# Side-chain requirements of a minibinder for a bacterial cyclic nucleotide-binding domain

The target was a bacterial protein containing a cyclic nucleotide-binding domain.

Target sequence: MISPERLRKQPHCAGAPEELLRKVAMLADERPFRKDEGLFEEGMPATHLLFLESGEVNIVYTLGSGHKVTVDTLAAGDVMAWSALLEPHVLTASGVARTDGVCIAIQGEGLRKLCVENPAYGYVMMTQVARTLRDRLTATRIQLAAA

Starting binder, a helical design of 94 residues: DLDRVVEENQELVDKLVEEGMKEFRKKGIDSNLNAVDLMEILKRIVFARFFAKVKKDNPDLSDKEVFIVAYRLAKRFAFKLYLEAYDEIEERKR

Backbone model:
Amino acid sequence: MISPERLRKQPHCAGAPEELLRKVAMLADERPFRKDEGLFEEGMPATHLLFLESGEVNIVYTLGSGHKVTVDTLAAGDVMAWSALLEPHVLTASGVARTDGVCIAIQGEGLRKLCVENPAYGYVMMTQVARTLRDRLTATRIQLAAA
Amino acid sequence: DLDRVVEENQELVDKLVEEGMKEFRKKGIDSNLNAVDLMEILKRIVFARFFAKVKKDNPDLSDKEVFIVAYRLAKRFAFKLYLEAYDEIEERKR
């Protein structure tokens, strides 16, 4: 369990209603990690949404040839493993620690249950997901245009 | 490597955060902006400056490599400024 205040410092949680934040905090645990540690693996079940509180994490795809490509480096304040909220709940990339750090791991099933049982909370959470995906799409398009 | 270039520019990140806090204190921002949107705005404001500096200081890096470094620096700037502003707002409530 993580204090609701630690979650509220994360930009993705900053505007959340206090009751929602407390319920999300009950689903949350701290996960420290060390450089080069595998945090999640492409193709595995996406069981937790991860908030990066400190450190940096490489997002890595494995190509059909077996070669691995780093496609992004996430920093503190970012969220990863979005597949925990999105069907079919299968990780589409691997996360490998670039530095030591800490993430906050939120139980995906619990989050989805909150959304189903409380549609107003679901709207709040999914709006933040949509904002994040929009921003990542924008960054990807800029990177492609620079190629 | 790119990690070394990012670390070489950390002092500029810290300086720009200090400058951003001075602006925050002067204006006393009472914004209704969503925090995720604010983070994106902060990254965009500083990105061009980091891109130009990294490119100038590292002429052998490709534009893609410069982009990667500048974006990492922009992320570091945005979150550090966000947290310092958050902490100052919380201190004012006491």

The site on the target ran from an N-terminal helical patch around P11, across strands carrying the acidic D72 and D78, to a C-terminal helix bearing A139, I142 and Q143. The binder faced it mainly with helices 2 and 3. All structures and effects described here were predicted by models, and none was tested in the laboratory. Each candidate was made from the best design so far and compared with it. Replacements always refer to the binder.

## The P11 patch and its surroundings

The first candidate combined N34→E and A35→Q in helix 2, and predicted affinity was essentially unchanged. N34 had hydrogen-bonded to target Q128 and rested on R131, while A35 had touched target P11. Neither new side chain held a steady contact, suggesting that these interactions were dispensable. The starting design was kept.

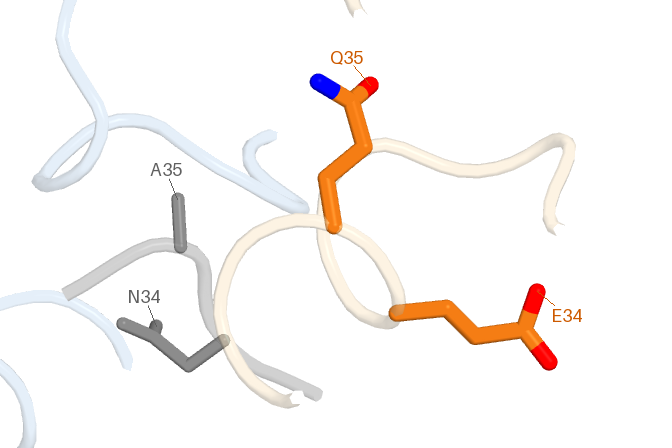
N34→E and A35→Q, with the old binder laid onto the new pose, old side chains gray and new ones orange; target residues, blue in close-ups, are too distant to be drawn. Dashes in these pictures mark polar contacts in a single prediction; a bond that most other predictions lack is treated as absent in the text.

With F79→M, Y82→K and Y86→Q in helix 3, predicted affinity fell sharply. F79 had lain against target P11, A76 and G77, Y82 against P11, and Y86 against E5 and K9. Without these rings, no reliable binding arrangement emerged. Proline and small residues offer good surfaces for flat aromatic groups, which the flexible substitutes probably covered poorly.

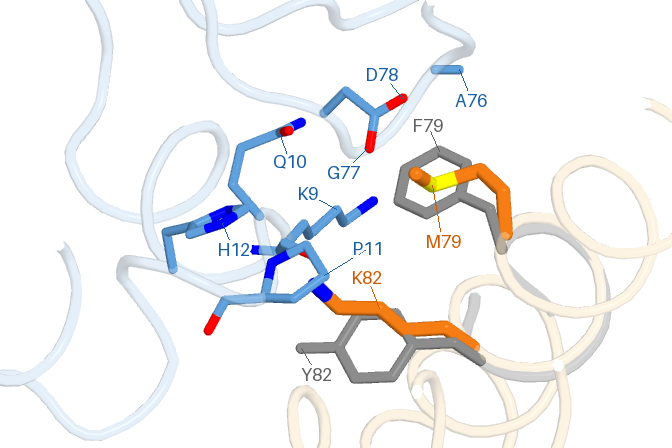
F79→M and Y82→K, laid onto the earlier design's pose near target P11, A76 and G77.

The candidate carrying R44→E, F67→L and R76→E was also expected to be a much weaker binder, and its placement was uncertain. R44 had only grazed target T138, but F67 had packed against I142 and Q143, and R76 had formed a salt bridge with target E56. A smaller side chain at 67 and an acid facing E56 were both plausible causes.

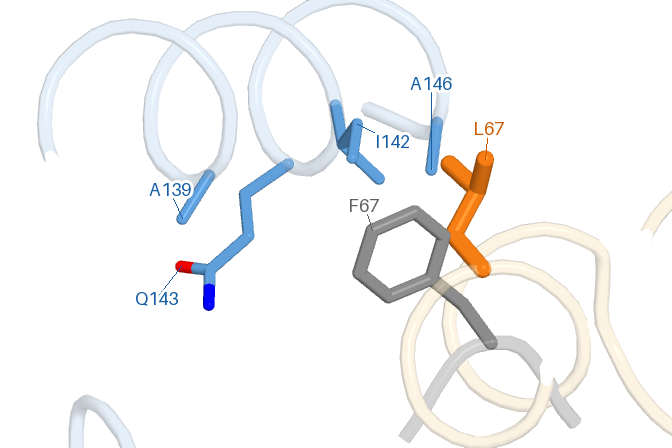
F67→L beside target A139, I142 and Q143.

Predicted affinity fell with N34→S, F79→A and Y86→F. Binder S34 made no steady contact, and A79 touched target A76 but no longer reached P11 or G77. F86 lay on target R8 and K9 but lacked the hydroxyl that had bonded to E5. Reduced packing and the missing hydrogen bond may both have contributed.

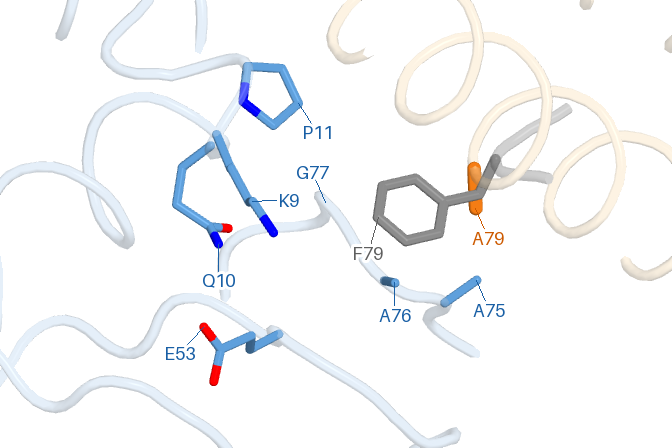
F79→A among target P11, A76 and G77.

## The middle of helix 3 and its neighbours

Together, F67→I, R72→M and Y82→V lowered predicted affinity steeply and left no dependable model of the complex. They removed the rings lying on target I142 and P11, along with the salt bridge from binder R72 to target E56. Hydrophobicity alone apparently could not stand in for these interactions, although their individual importance was unresolved.

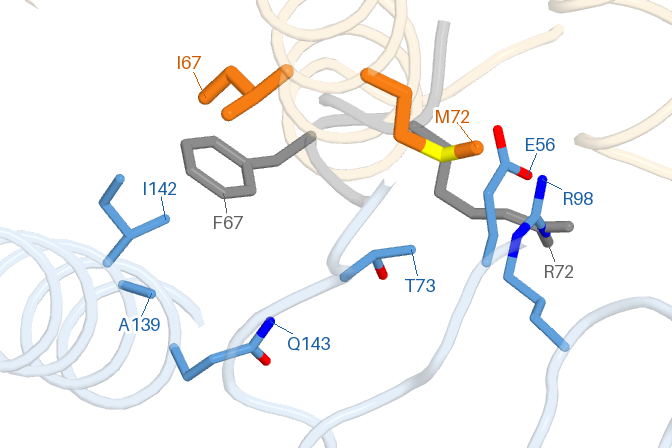
R72→M and F67→I with target E56, T73, R98, I142 and Q143.

Predicted affinity rose with E65→Q and Y71→R. Binder position 65 had no steady contact in either form. Y71 had simply packed on target A139, whereas R71 kept that contact and added salt bridges to target D72 and D135. Arginine's long chain and positive tip seemed well suited to an alanine flanked by acids, though removing the charge at 65 may also have helped. Both replacements were carried forward.

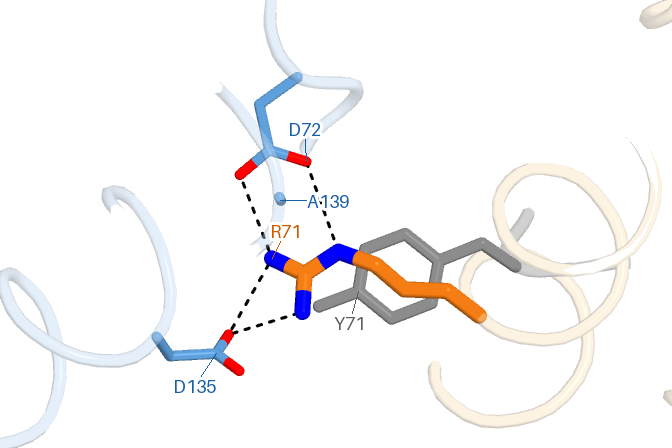
Y71→R with target D72, D135 and A139.

On this new background, F79→L, Y82→V and Y86→E gave what was expected to be a far weaker binder, with no convincing pose. Binder Y82 had by then hydrogen-bonded to the backbone of target K9 as well as covering P11, and valine could hardly do both. Leucine removed the ring at 79, while glutamate put a negative charge where tyrosine had bonded to target E5.

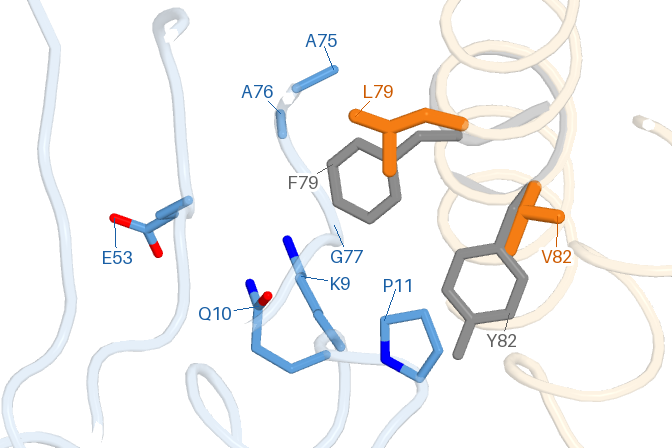
F79→L and Y82→V, laid onto the earlier design's pose near target K9, P11, A76 and G77.

A large fall in predicted affinity followed M39→I, I68→N and R72→Q. Binder I39 still touched target P11, but N68 lost the packing on target Q143, and Q72 only brushed target D72 and T73, with no salt bridge to E56. The binder also shifted, so the damage probably extended beyond the replaced side chains.

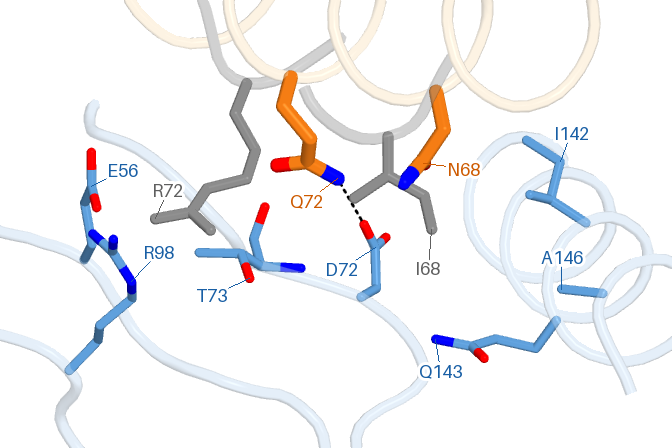
R72→Q and I68→N with target E56, D72, T73 and Q143.

The candidate with K64→Q, R71→Y and R72→M was expected to be a weaker binder. Position 64 exchanged contacts with target I142, A145 and A146 for one with A147. Binder Y71 and M72 still packed on target A139 and on E56 and T73, respectively, but the salt bridges of both arginines were gone. This acidic region appeared to favor positive charge over packing alone.

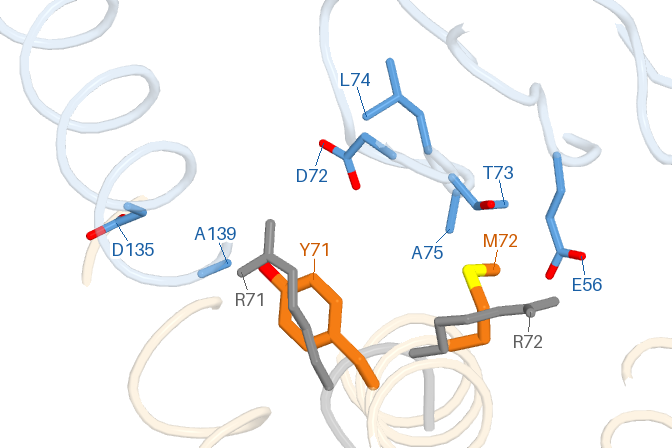
R72→M and R71→Y with target E56, D72, T73, D135 and A139.

## The flanks of the interface

With K64→Q, A74→S and Y86→H, predicted affinity rose. Binder Q64 now hydrogen-bonded to target Q143 and packed on Q143 and A146. H86 preserved tyrosine's hydrogen bond to target E5 and its packing on R8 and K9, while position 74 remained without steady contact. The new amide pairing may have helped, but no replacement was isolated, and Q64 had not formed it in the preceding candidate. All three entered the best design so far.

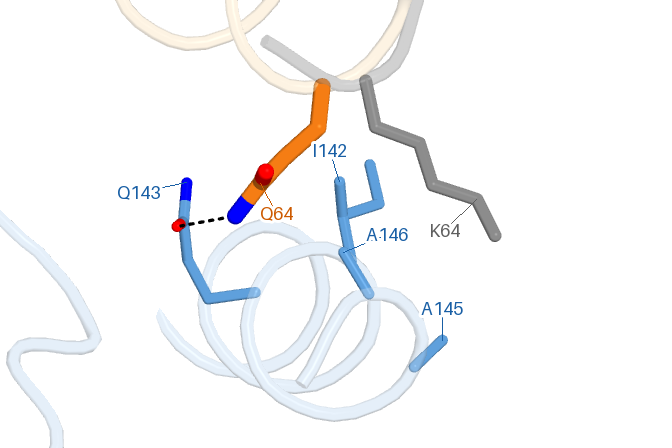
K64→Q beside target I142, Q143, A145 and A146.

Predicted affinity dropped markedly with K43→R, F67→Q and F79→I, and the binder could not be placed with confidence. K43 had scarcely reached target D135, and its replacement conserved the charge. The likelier cause was the loss of both phenylalanines, one from target A139 and I142 and the other from P11, A76 and G77.

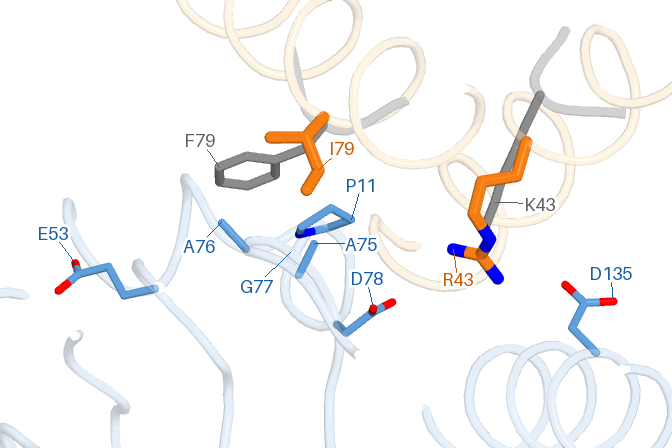
F79→I and K43→R, laid onto the earlier design's pose near target P11, A76, G77 and D135.

Pairing E40→D with F67→Y lowered predicted affinity. Binder E40 had sat near the like-charged target D135, whereas D40 formed salt bridges with R131 and R134. Binder Y67 kept target I142 but traded A139 for T138, and contacts with target A14, G15 and A146 disappeared elsewhere. The new salt bridges apparently did not compensate for the rearranged packing.

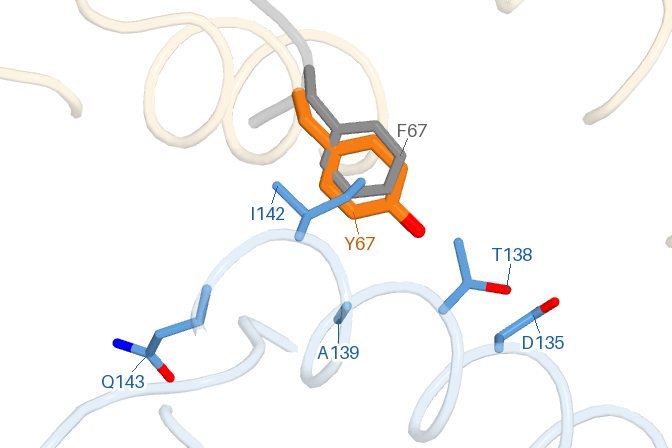
F67→Y with target T138, A139 and I142.

The combination L16→Y, S31→E and L33→I was expected to be a stronger binder. Positions 16, in helix 1, and 31, in a loop, had no steady target contact before or after. Binder I33 retained target G15 but lost V124, and its neighbour N32 gained packing on target R8. These modest changes did not clearly explain the gain. All three replacements were retained.

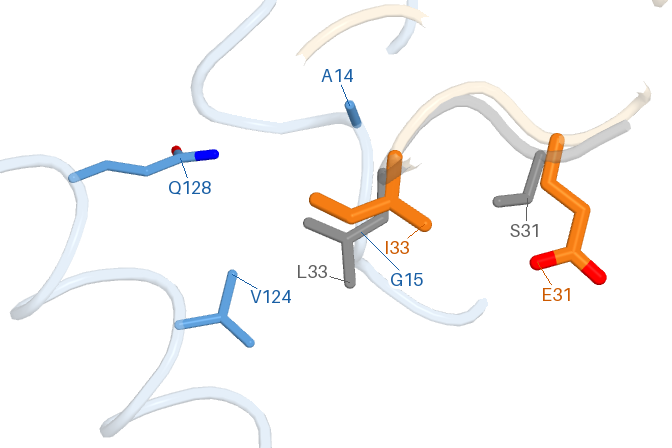
L33→I and S31→E near target A14, G15, V124 and Q128.

Predicted affinity held steady with F67→Y, E84→G and E90→M. This time binder Y67 covered target A139 and I142 just as phenylalanine had, suggesting that either ring could serve. Position 84 made no steady contact, and M90 removed a like charge near target E5 while hardly touching it. The best design so far stayed in place.

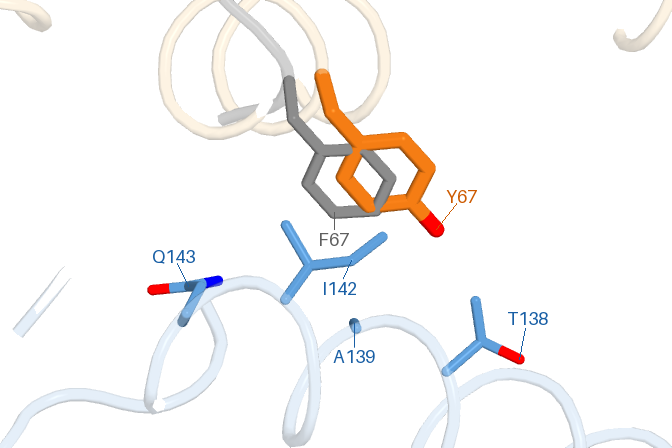
F67→Y with target T138, A139, I142 and Q143.

## The target-facing sides of helices 2 and 3

R44→W with K75→Q produced a steep fall in predicted affinity. Binder W44 packed on target T138 and removed a like charge near R134, both seemingly favorable changes. Binder Q75 still lay against target A75 and D78, but moved its backbone hydrogen bond from T73 to A76 and lost lysine's salt bridges to D72 and D78. Leaving those acids without the lysine's charge was the more likely cause.

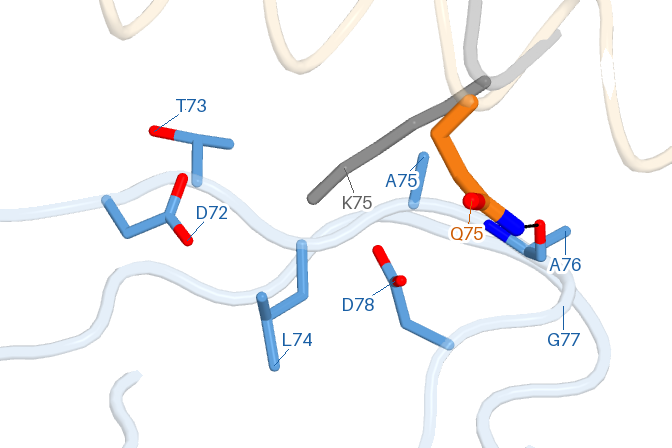
K75→Q among target D72, T73, A75, A76 and D78.

The candidate bearing V36→A, F79→L and Y82→N was expected to be a far weaker binder and had no well-defined pose. All three original side chains had touched target P11. Binder Y82 had also covered target K9, Q10 and A14 and hydrogen-bonded to the backbone of R8. Shrinking them together probably stripped much of the packing from this patch.

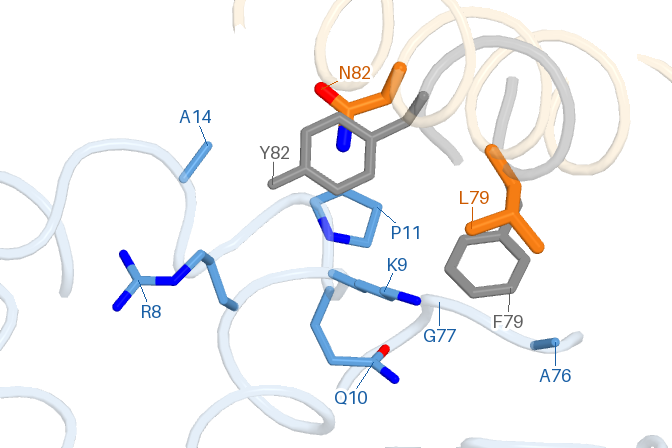
Y82→N and F79→L around target R8, K9, P11, A14, A76 and G77.

Predicted affinity fell heavily with F67→T and R71→K. Neither new side chain made a steady contact, so packing on target A139 and I142 was lost along with the salt bridge from position 71 to target D72. Positive charge alone did not preserve that bridge. Lysine may have lacked arginine's reach, or the missing ring may have loosened the region.

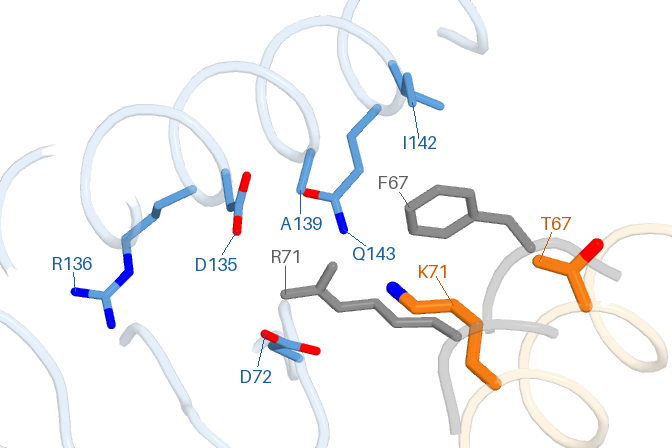
R71→K and F67→T with target D72, D135, A139 and I142.

With Q64→Y and R72→Y, the candidate was expected to be a much weaker binder. Y64 exchanged the hydrogen bond to target Q143 for one to the backbone of I142. Y72 hydrogen-bonded to target E56 and R98 but could not form arginine's salt bridge. The binder shifted and lost contacts with target R8 and A14, suggesting that the rings fitted only at a cost elsewhere.

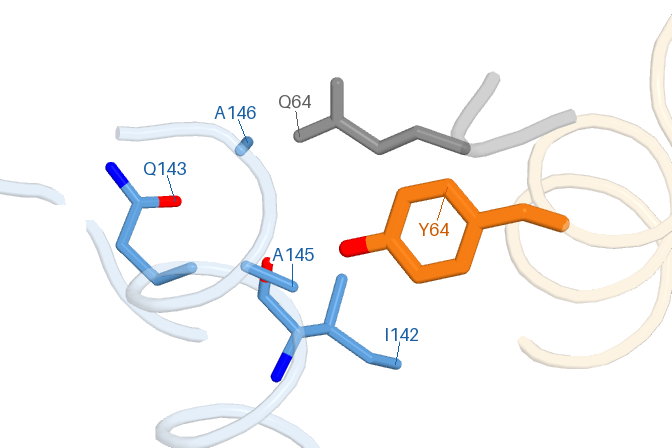
Q64→Y, with the old binder laid onto the new pose, beside target I142, Q143, A145 and A146.

## The complete interface

The best design overall carried L16→Y, S31→E, L33→I, K64→Q, E65→Q, Y71→R, A74→S and Y86→H. Its interface was modelled with confidence, and it was expected to be a far stronger binder than the starting design.

Final sequence: DLDRVVEENQELVDKYVEEGMKEFRKKGIDENINAVDLMEILKRIVFARFFAKVKKDNPDLSDQQVFIVARRLSKRFAFKLYLEAHDEIEERKR

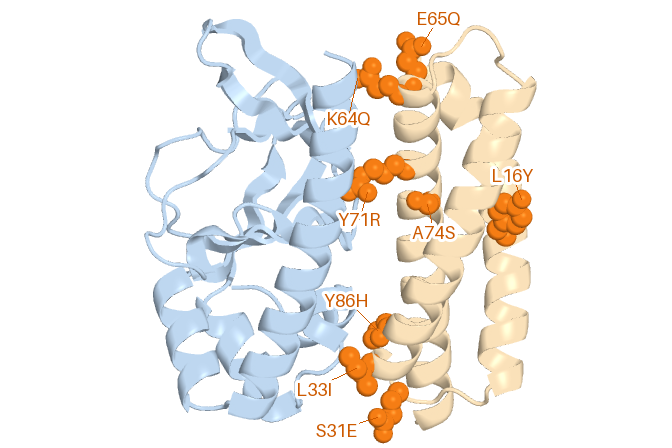
The final complex, with the target pale blue, the binder pale orange and side chains that differ from the start shown as orange spheres.

Because replacements came in groups, the preferences at individual positions remained inferences. The predictions favored aromatic packing on both sides of a positively charged centre, all along binder helix 3. On one side, binder F79 and Y82 covered the target P11 patch, supported by V36 and M39 from helix 2, and a hydrogen-bonding ring at 86, histidine or tyrosine, met target E5. On the other, phenylalanine or possibly tyrosine at 67 covered target A139 and I142, while binder Q64 and I68 engaged target Q143. In the centre, the predictions favored binder R71 and K75 against target D72, with K75 also reaching D78, and binder R72 and R76 against target E56.

Contacts from binder positions 34 and 35 appeared optional, and extra salt bridges from helix 2 did not ensure a predicted gain. The changes to avoid, on these predictions, were non-aromatic side chains at 67, 79, 82 and 86, and neutral or acidic replacements of the basic residues facing the target's acidic centre.